# Fitting a helical minibinder to a globin surface

On this globin domain-containing protein from Thiotrichales, greasy side chains lie close to charged ones. A binder has to cover the hydrophobic surface while compensating any polar group that it pulls out of water. Everything said here about structure and binding came from computational prediction, not from experiment.

Target sequence: MIIQDTLSTKAKAVIKTSTPLLREYGESIAKRTYDILFEKYPQVKPLFAKAPSNQPHLLARSIMAFCENVDNLDSIMKDLEIISQRHVAADVHPGHYTMFGQSLLQAVQEILGKQASEEIICAWKDAYFFFADILIERERELSTNCAAKERTDVATA

Starting 67-residue minibinder: SEFLRELRERAEALVESPEEGASRALRDLLYEIHEALEGSPEEAFRLADELYERRFEFLERRRRERQ

Co-folded model of the target and the binder:
Amino acid sequence: MIIQDTLSTKAKAVIKTSTPLLREYGESIAKRTYDILFEKYPQVKPLFAKAPSNQPHLLARSIMAFCENVDNLDSIMKDLEIISQRHVAADVHPGHYTMFGQSLLQAVQEILGKQASEEIICAWKDAYFFFADILIERERELSTNCAAKERTDVATA
Amino acid sequence: SEFLRELRERAEALVESPEEGASRALRDLLYEIHEALEGSPEEAFRLADELYERRFEFLERRRRERQ
Repeated sequence: MIIQDTLSTKAKAVIKTSTPLLREYGESIAKRTYDILFEKYPQVKPLFAKAPSNQPHLLARSIMAFCENVDNLDSIMKDLEIISQRHVAADVHPGHYTMFGQSLLQAVQEILGKQASEEIICAWKDAYFFFADILIERERELSTNCAAKERTDVATA
Repeated sequence: SEFLRELRERAEALVESPEEGASRALRDLLYEIHEALEGSPEEAFRLADELYERRFEFLERRRRERQ
């Protein structure tokens, strides 16, 4: 992996201890995230034109799975590959991850209220961008490989 | 604004930094820039997209030079 960041032991511990909050509020957080995202950044709506109607539910389940497996990334790498392929097909760019991250963290603060300690917010921000960096790197590789294949096909014609 | 210009200059300085943690620092600055540009999200998006691409190009060149 070109980006060399790791998730700190402290951040992993906070994520594990906050899993019950995610289990209880994860779907509400996911729904609110999309509301904030589309209100603040309406230009991203077309990226979701083919998204299923239960997209917030799927996001909540993905977030839970990533948090439960924060110590065992190998167990989720196939899921990350699938997500990366979908994002390339939808024309997702690195800047969109920052927009989504802000919307997600705002939703966490709103839904959890007093339970959203600074420690929880910092740990979840670190976790989100750790996974976002993995996805961004893979999506760039997928896009670059596709362009190289197209160029090779043209050269042999 | 001058605050935004300072954030941009700091982010620009990290794009080709070989230091450990530079990618995280760049990400954190781009997050702050998005917050500062809440009224102009397209500008923040274009900057993030440009700097991430240039960052990956730098890291790929550095990786190839090590082989």

The binder met the target with its second and third helices. Each mutant was built on the current lead, initially the starting design, and compared with it. Substitutions always refer to binder residues.

## The loops and helix 2

Glu20Asp with Glu38Asp was predicted to leave binding essentially unchanged. Both are loop positions. Glu20 had no steady contact, and aspartate only brushed the target's Gln4. Shortening Glu38 cost its salt bridge to the target's Lys40, which suggested that this pairing contributed little.

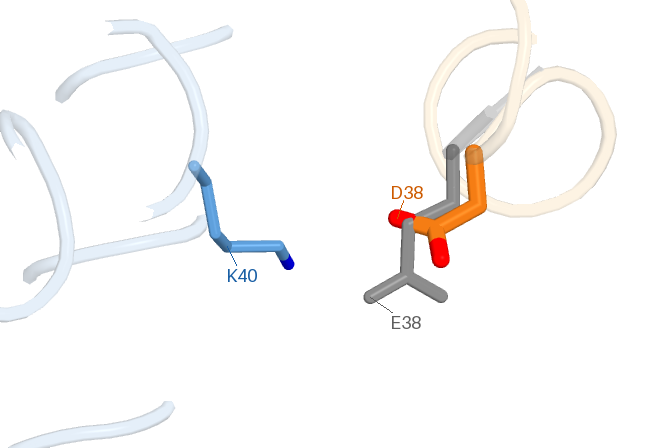
Glu38Asp beside the target's Lys40, with the old side chain in gray, the new one in orange and target residues in blue. Throughout, dashed lines are the polar contacts of just the one model drawn; the text goes by what most predictions agree on, which may be fewer bonds.

Asp28Gln and Glu35Leu, both in helix 2, also made no clear difference to predicted binding. Gln28 came just within reach of the target's Asp126, and leucine grazed the target's Gln102 as Glu35 had. The binder's Arg24 traded its salt bridge to Asp126 for new contacts with the target's Asp5 and Thr6, while its Tyr31 lost a backbone hydrogen bond to Gln102.

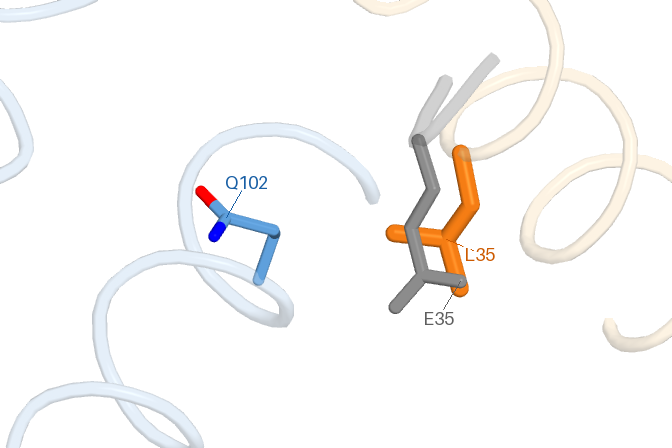
Glu35Leu next to the target's Gln102.

Leu30Phe with Pro41Ile was predicted to impair binding. Leu30 had lightly touched the target's Thr98, and Pro41, at the start of helix 3, had rested against the target's Tyr41. The mutant could not be placed reliably. Extra bulk or the loss of a helix-starting proline might have been responsible.

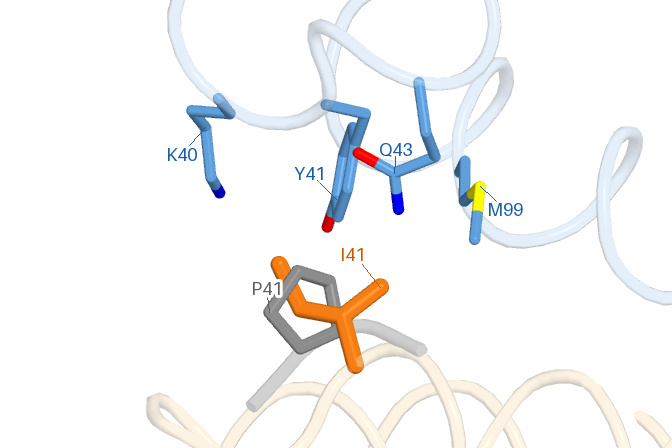
Pro41Ile among the target's Lys40, Tyr41, Gln43 and Met99.

## The faces of helices 2 and 3

With Phe56Gln and Glu57Ala in helix 3, predicted binding held about level. Glutamine lost the phenylalanine's contact with the target's Ile3 but still lay against Ile136, Glu137 and Arg140. Position 57 only skimmed Arg140 either way. An aromatic ring at 56 appeared to be optional.

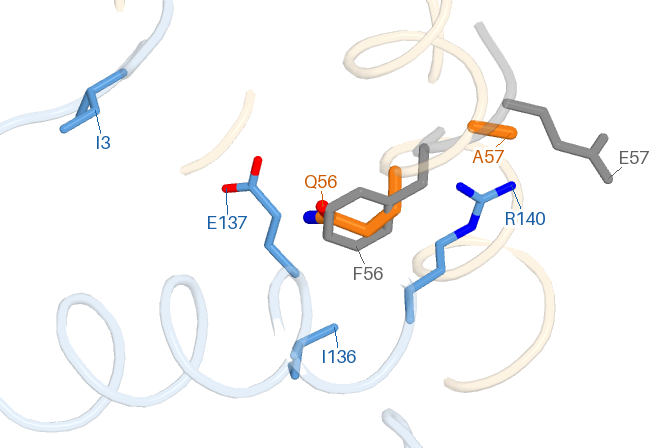
Phe56Gln and Glu57Ala near the target's Ile3, Ile136, Glu137 and Arg140.

Arg24Met plus Tyr31Asp, in helix 2, impaired predicted binding, and the binder's position became uncertain. Arg24 had made a backbone hydrogen bond to the target's Asp5 and a salt bridge to Asp126. Tyr31 had covered the target's Gln102, Leu105, Lys125 and Phe129. Methionine cannot form a salt bridge, and aspartate is costly to bury against leucine and phenylalanine, so either could have hurt.

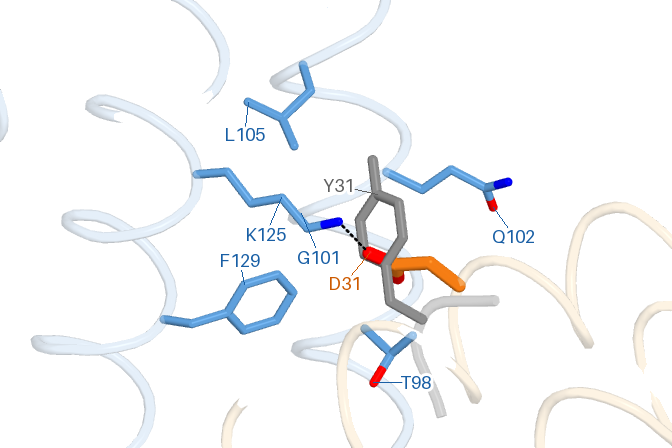
Tyr31Asp facing the target's Gln102, Leu105, Lys125 and Phe129.

Phe56Lys combined with Glu60Tyr was likewise predicted to impair binding. No dependable arrangement emerged, but Phe56 had lain against the target's Arg140, and Glu60 had formed a salt bridge with it. Adding a positive charge there while removing a negative one plausibly created repulsion.

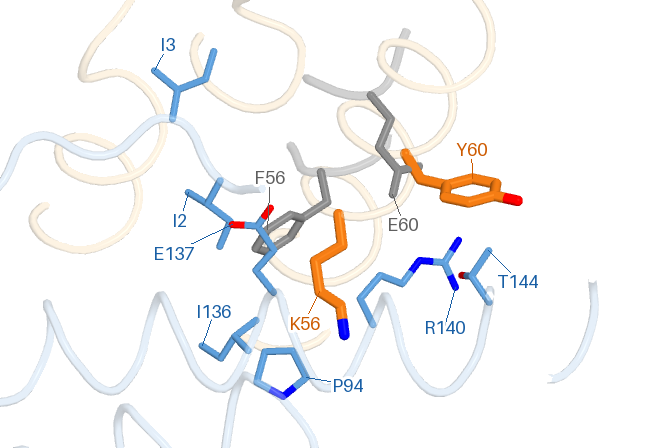
Phe56Lys and Glu60Tyr around the target's Ile136, Glu137 and Arg140.

Arg27Tyr with Arg63Gln was predicted to improve binding, and this mutant became the current lead. In helix 2, Arg27 had formed salt bridges with the target's Asp5 and Asp133. Tyrosine gave those up but kept the packing against Phe129 and Asp133, and hydrogen-bonded to the latter. A ring tipped with a hydroxyl may suit this half-greasy, half-acidic spot. Near the end of helix 3, Gln63 lay against the target's Ile2 as arginine had. The binder's Asp28 also gained a salt bridge to the target's Lys125. Neither substitution was tested alone, so the credit could not be divided.

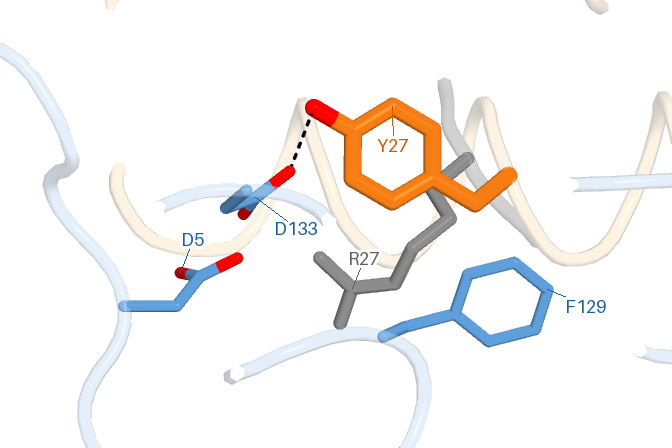
Arg27Tyr with the target's Asp5, Phe129 and Asp133.

## Helix 1 and the length of helix 3

Leu14Ala and Arg46Glu together were predicted to impair binding severely. Neither position, in helices 1 and 3 respectively, touched the target steadily before or after. The binder's Tyr52 lost a hydrogen bond to the target's Thr98, but the contacts hardly explained so large a drop. Weaker packing within the binder or its altered charge may have mattered.

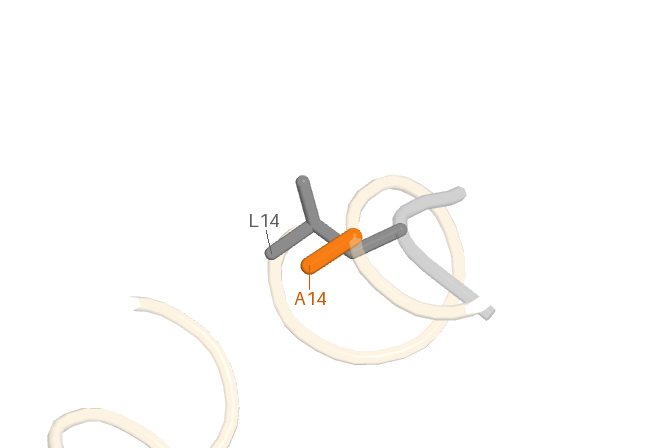
Leu14Ala, with no target residue close enough to be drawn.

Predicted binding was also greatly impaired by Glu53Arg with Leu59Ile, which left no trustworthy model of the complex. In helix 3, Glu53 had touched the target's Pro94 and paired with Arg140, while Leu59 had leaned on the target's Ile2. The charge reversal could have repelled Arg140, and isoleucine is somewhat less suited to a helix than leucine.

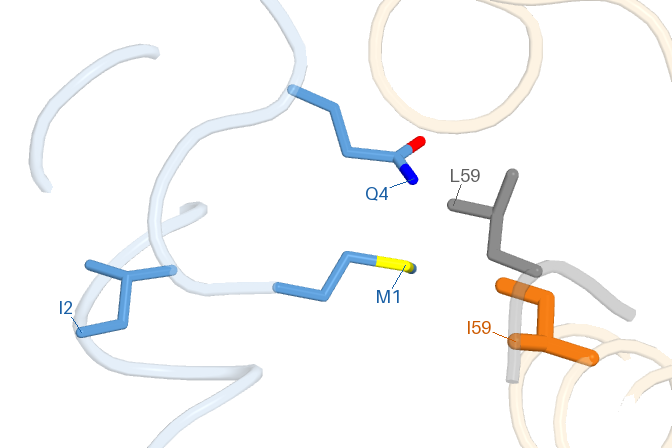
Leu59Ile beside the target's Met1, Ile2 and Gln4.

Glu35Ala paired with Phe56Arg strongly impaired predicted binding, again without a reliable placement. Glu35 had made only slight contact with the target's Gln102, whereas Phe56 had nestled among Ile2, Ile136, Glu137 and Arg140. As with lysine, a positive charge beside Arg140 was the likelier culprit.

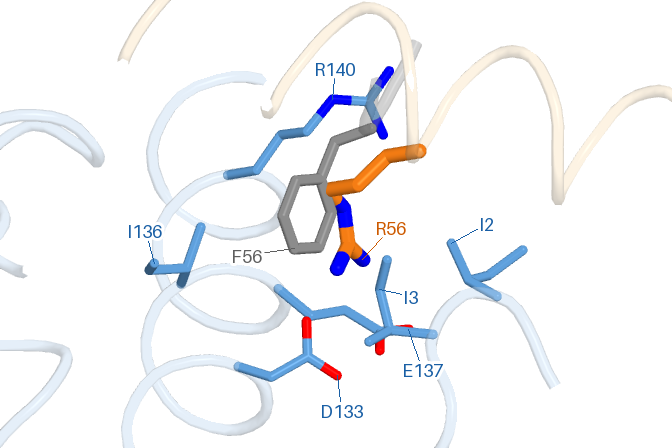
Phe56Arg among the target's Ile2, Ile136, Glu137 and Arg140.

For Glu35Leu with Asp49His, the prediction was sharply impaired binding and an uncertain complex. Asp49, in helix 3, had sat against the target's Gly95 and hydrogen-bonded to its backbone. Leu35 had been tolerated in an earlier background, so suspicion fell on histidine, whose ring may fit poorly so close to the target's main chain.

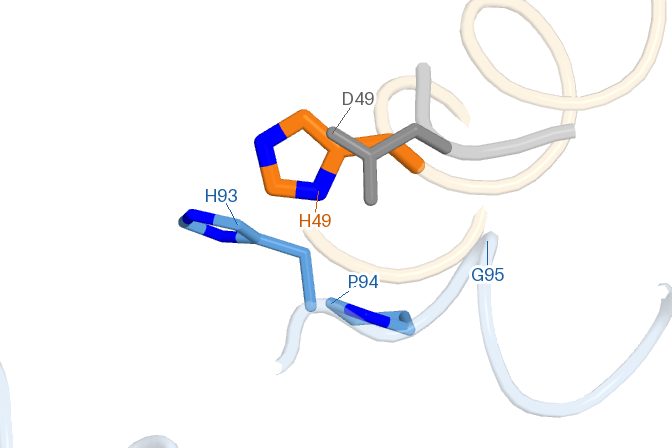
Asp49His near the target's His93, Pro94 and Gly95.

Glu53Tyr and Leu59Tyr were predicted to impair binding substantially. Tyr53 hydrogen-bonded to the target's His93 and lay against Pro94 and Arg140, but the salt bridge was gone. Tyr59 reached the target's Ile3 as well as Ile2, while the binder's His34 lost touch with the target's Tyr41. The new contacts apparently could not replace what glutamate and leucine had provided.

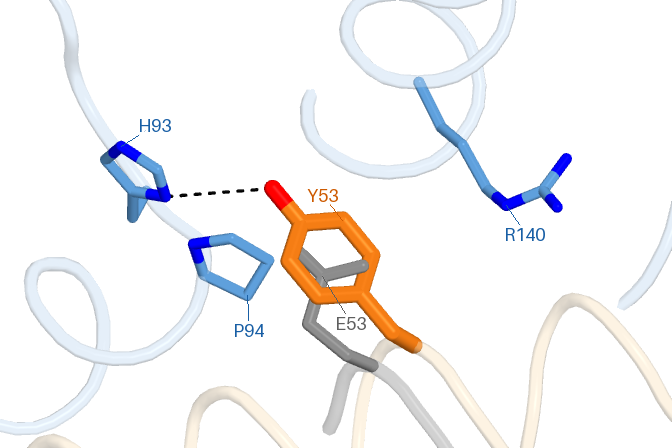
Glu53Tyr with the target's His93, Pro94 and Arg140.

## The middle of the interface and its edges

Tyr31Leu with Ala36Ser, both in helix 2, was predicted to improve binding greatly, making this mutant the current lead. Leucine lost the backbone hydrogen bond to the target's Gln102 but still packed against Gln102, Leu105, Lys125 and Phe129. Nearby, the binder's Leu30 settled onto the target's Thr98, and its His34 gained hydrogen bonds to the target's Tyr41 and Thr98. A smaller hydrophobic side chain may have let the helix sit closer. Position 36 had no steady contact in either form, though an indirect contribution from serine remained possible.

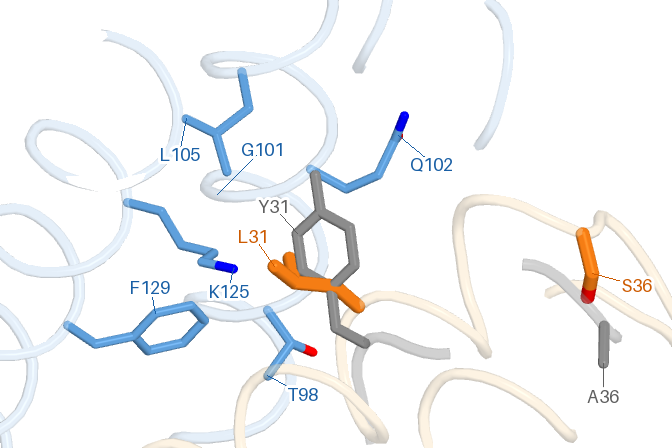
Tyr31Leu and Ala36Ser, shown with the target's Thr98, Gln102, Leu105, Lys125 and Phe129.

Phe56His plus Glu60Phe left predicted binding roughly where it was. His56 touched less of the target than phenylalanine had, but stayed against Asp133 and Ile136 and hydrogen-bonded to the aspartate. Phe60 merely grazed the target's Glu137 and Arg140, abandoning the glutamate's salt bridge and its contact with Ile2. That bridge seemed dispensable, at least alongside His56.

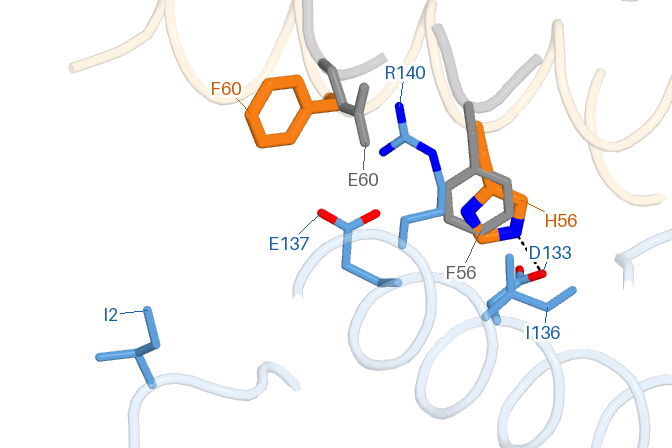
Phe56His and Glu60Phe near the target's Asp133, Ile136, Glu137 and Arg140.

Glu35Arg with Pro41Trp was predicted to impair binding heavily. Arg35 still lay against the target's Gln102, and tryptophan reached the target's Gln43 in addition to Tyr41. However, the binder's Leu30 lost its contact with the target's Thr98, and its His34 lost hydrogen bonds to Thr98 and the Met99 backbone. The larger side chains may have pushed helix 2 out of position.

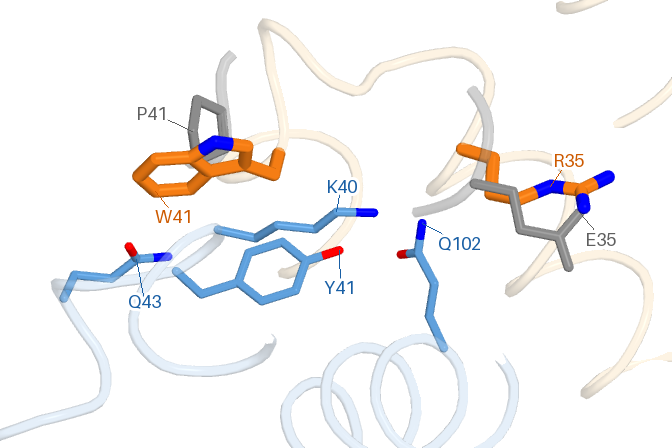
Pro41Trp and Glu35Arg with the target's Lys40, Tyr41, Gln43 and Gln102.

Gly21Arg and Phe45Asn impaired predicted binding by a wide margin, and the binder could not be positioned with confidence. Gly21, in a loop, had just touched the target's Asp5. Phe45, in helix 3, had covered the target's Gly95, His96 and Met99. Small, polar asparagine would probably cover that surface poorly, and replacing glycine might have strained the loop.

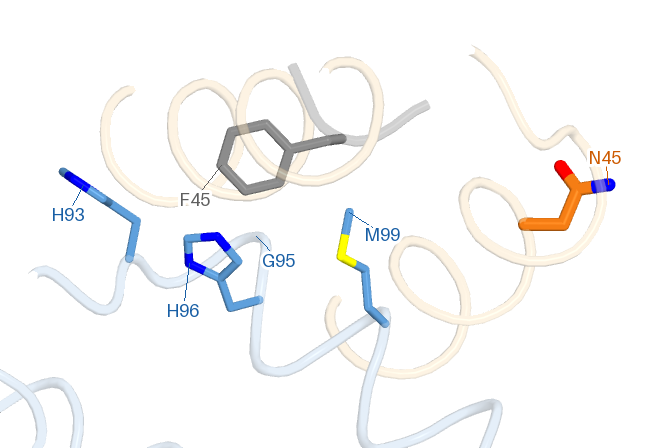
Phe45Asn, laid onto the earlier design's pose, beside the target's His93, Gly95, His96 and Met99.

## The whole interface

The best design carried Arg27Tyr, Tyr31Leu, Ala36Ser and Arg63Gln. Its interface was modelled with confidence, and its predicted binding was greatly improved over the start.

Final sequence: SEFLRELRERAEALVESPEEGASRALYDLLLEIHESLEGSPEEAFRLADELYERRFEFLERRQRERQ

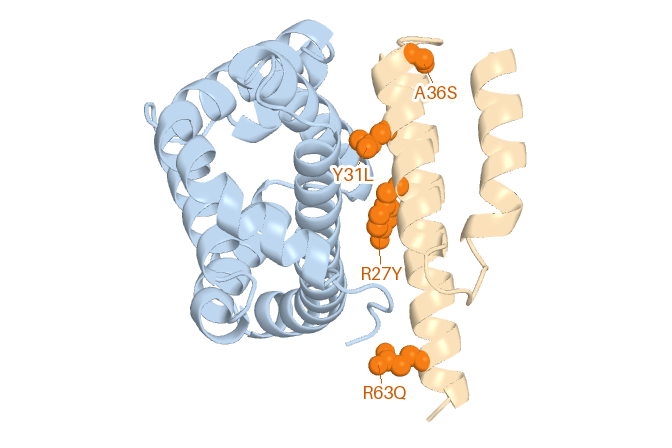
The final complex, with the target in pale blue, the binder in pale orange and the side chains that differ from the start as orange spheres.

The substitutions came in pairs, so preferences at single positions are inferences. On helix 2, the predictions favored a compact hydrophobic side chain at 31 against the target's Leu105 and Phe129, and a tyrosine at 27 bridging Phe129 and Asp133. The binder's Arg24 and Asp28 complemented the target's Asp126 and Lys125, while its His34 hydrogen-bonded around Thr98.

On helix 3, they favored keeping proline at 41, phenylalanine at 45 over the target's Met99, aspartate at 49 by Gly95, glutamate at 53 facing Arg140 and leucine at 59 on Ile2. Position 56 accepted phenylalanine, glutamine or histidine, and the salt bridges from 38 and 60 looked optional. The predictions argued against positive charge near the target's Arg140, an acid at 31, extra bulk at 41, and assuming that binder residues outside the interface are free to change.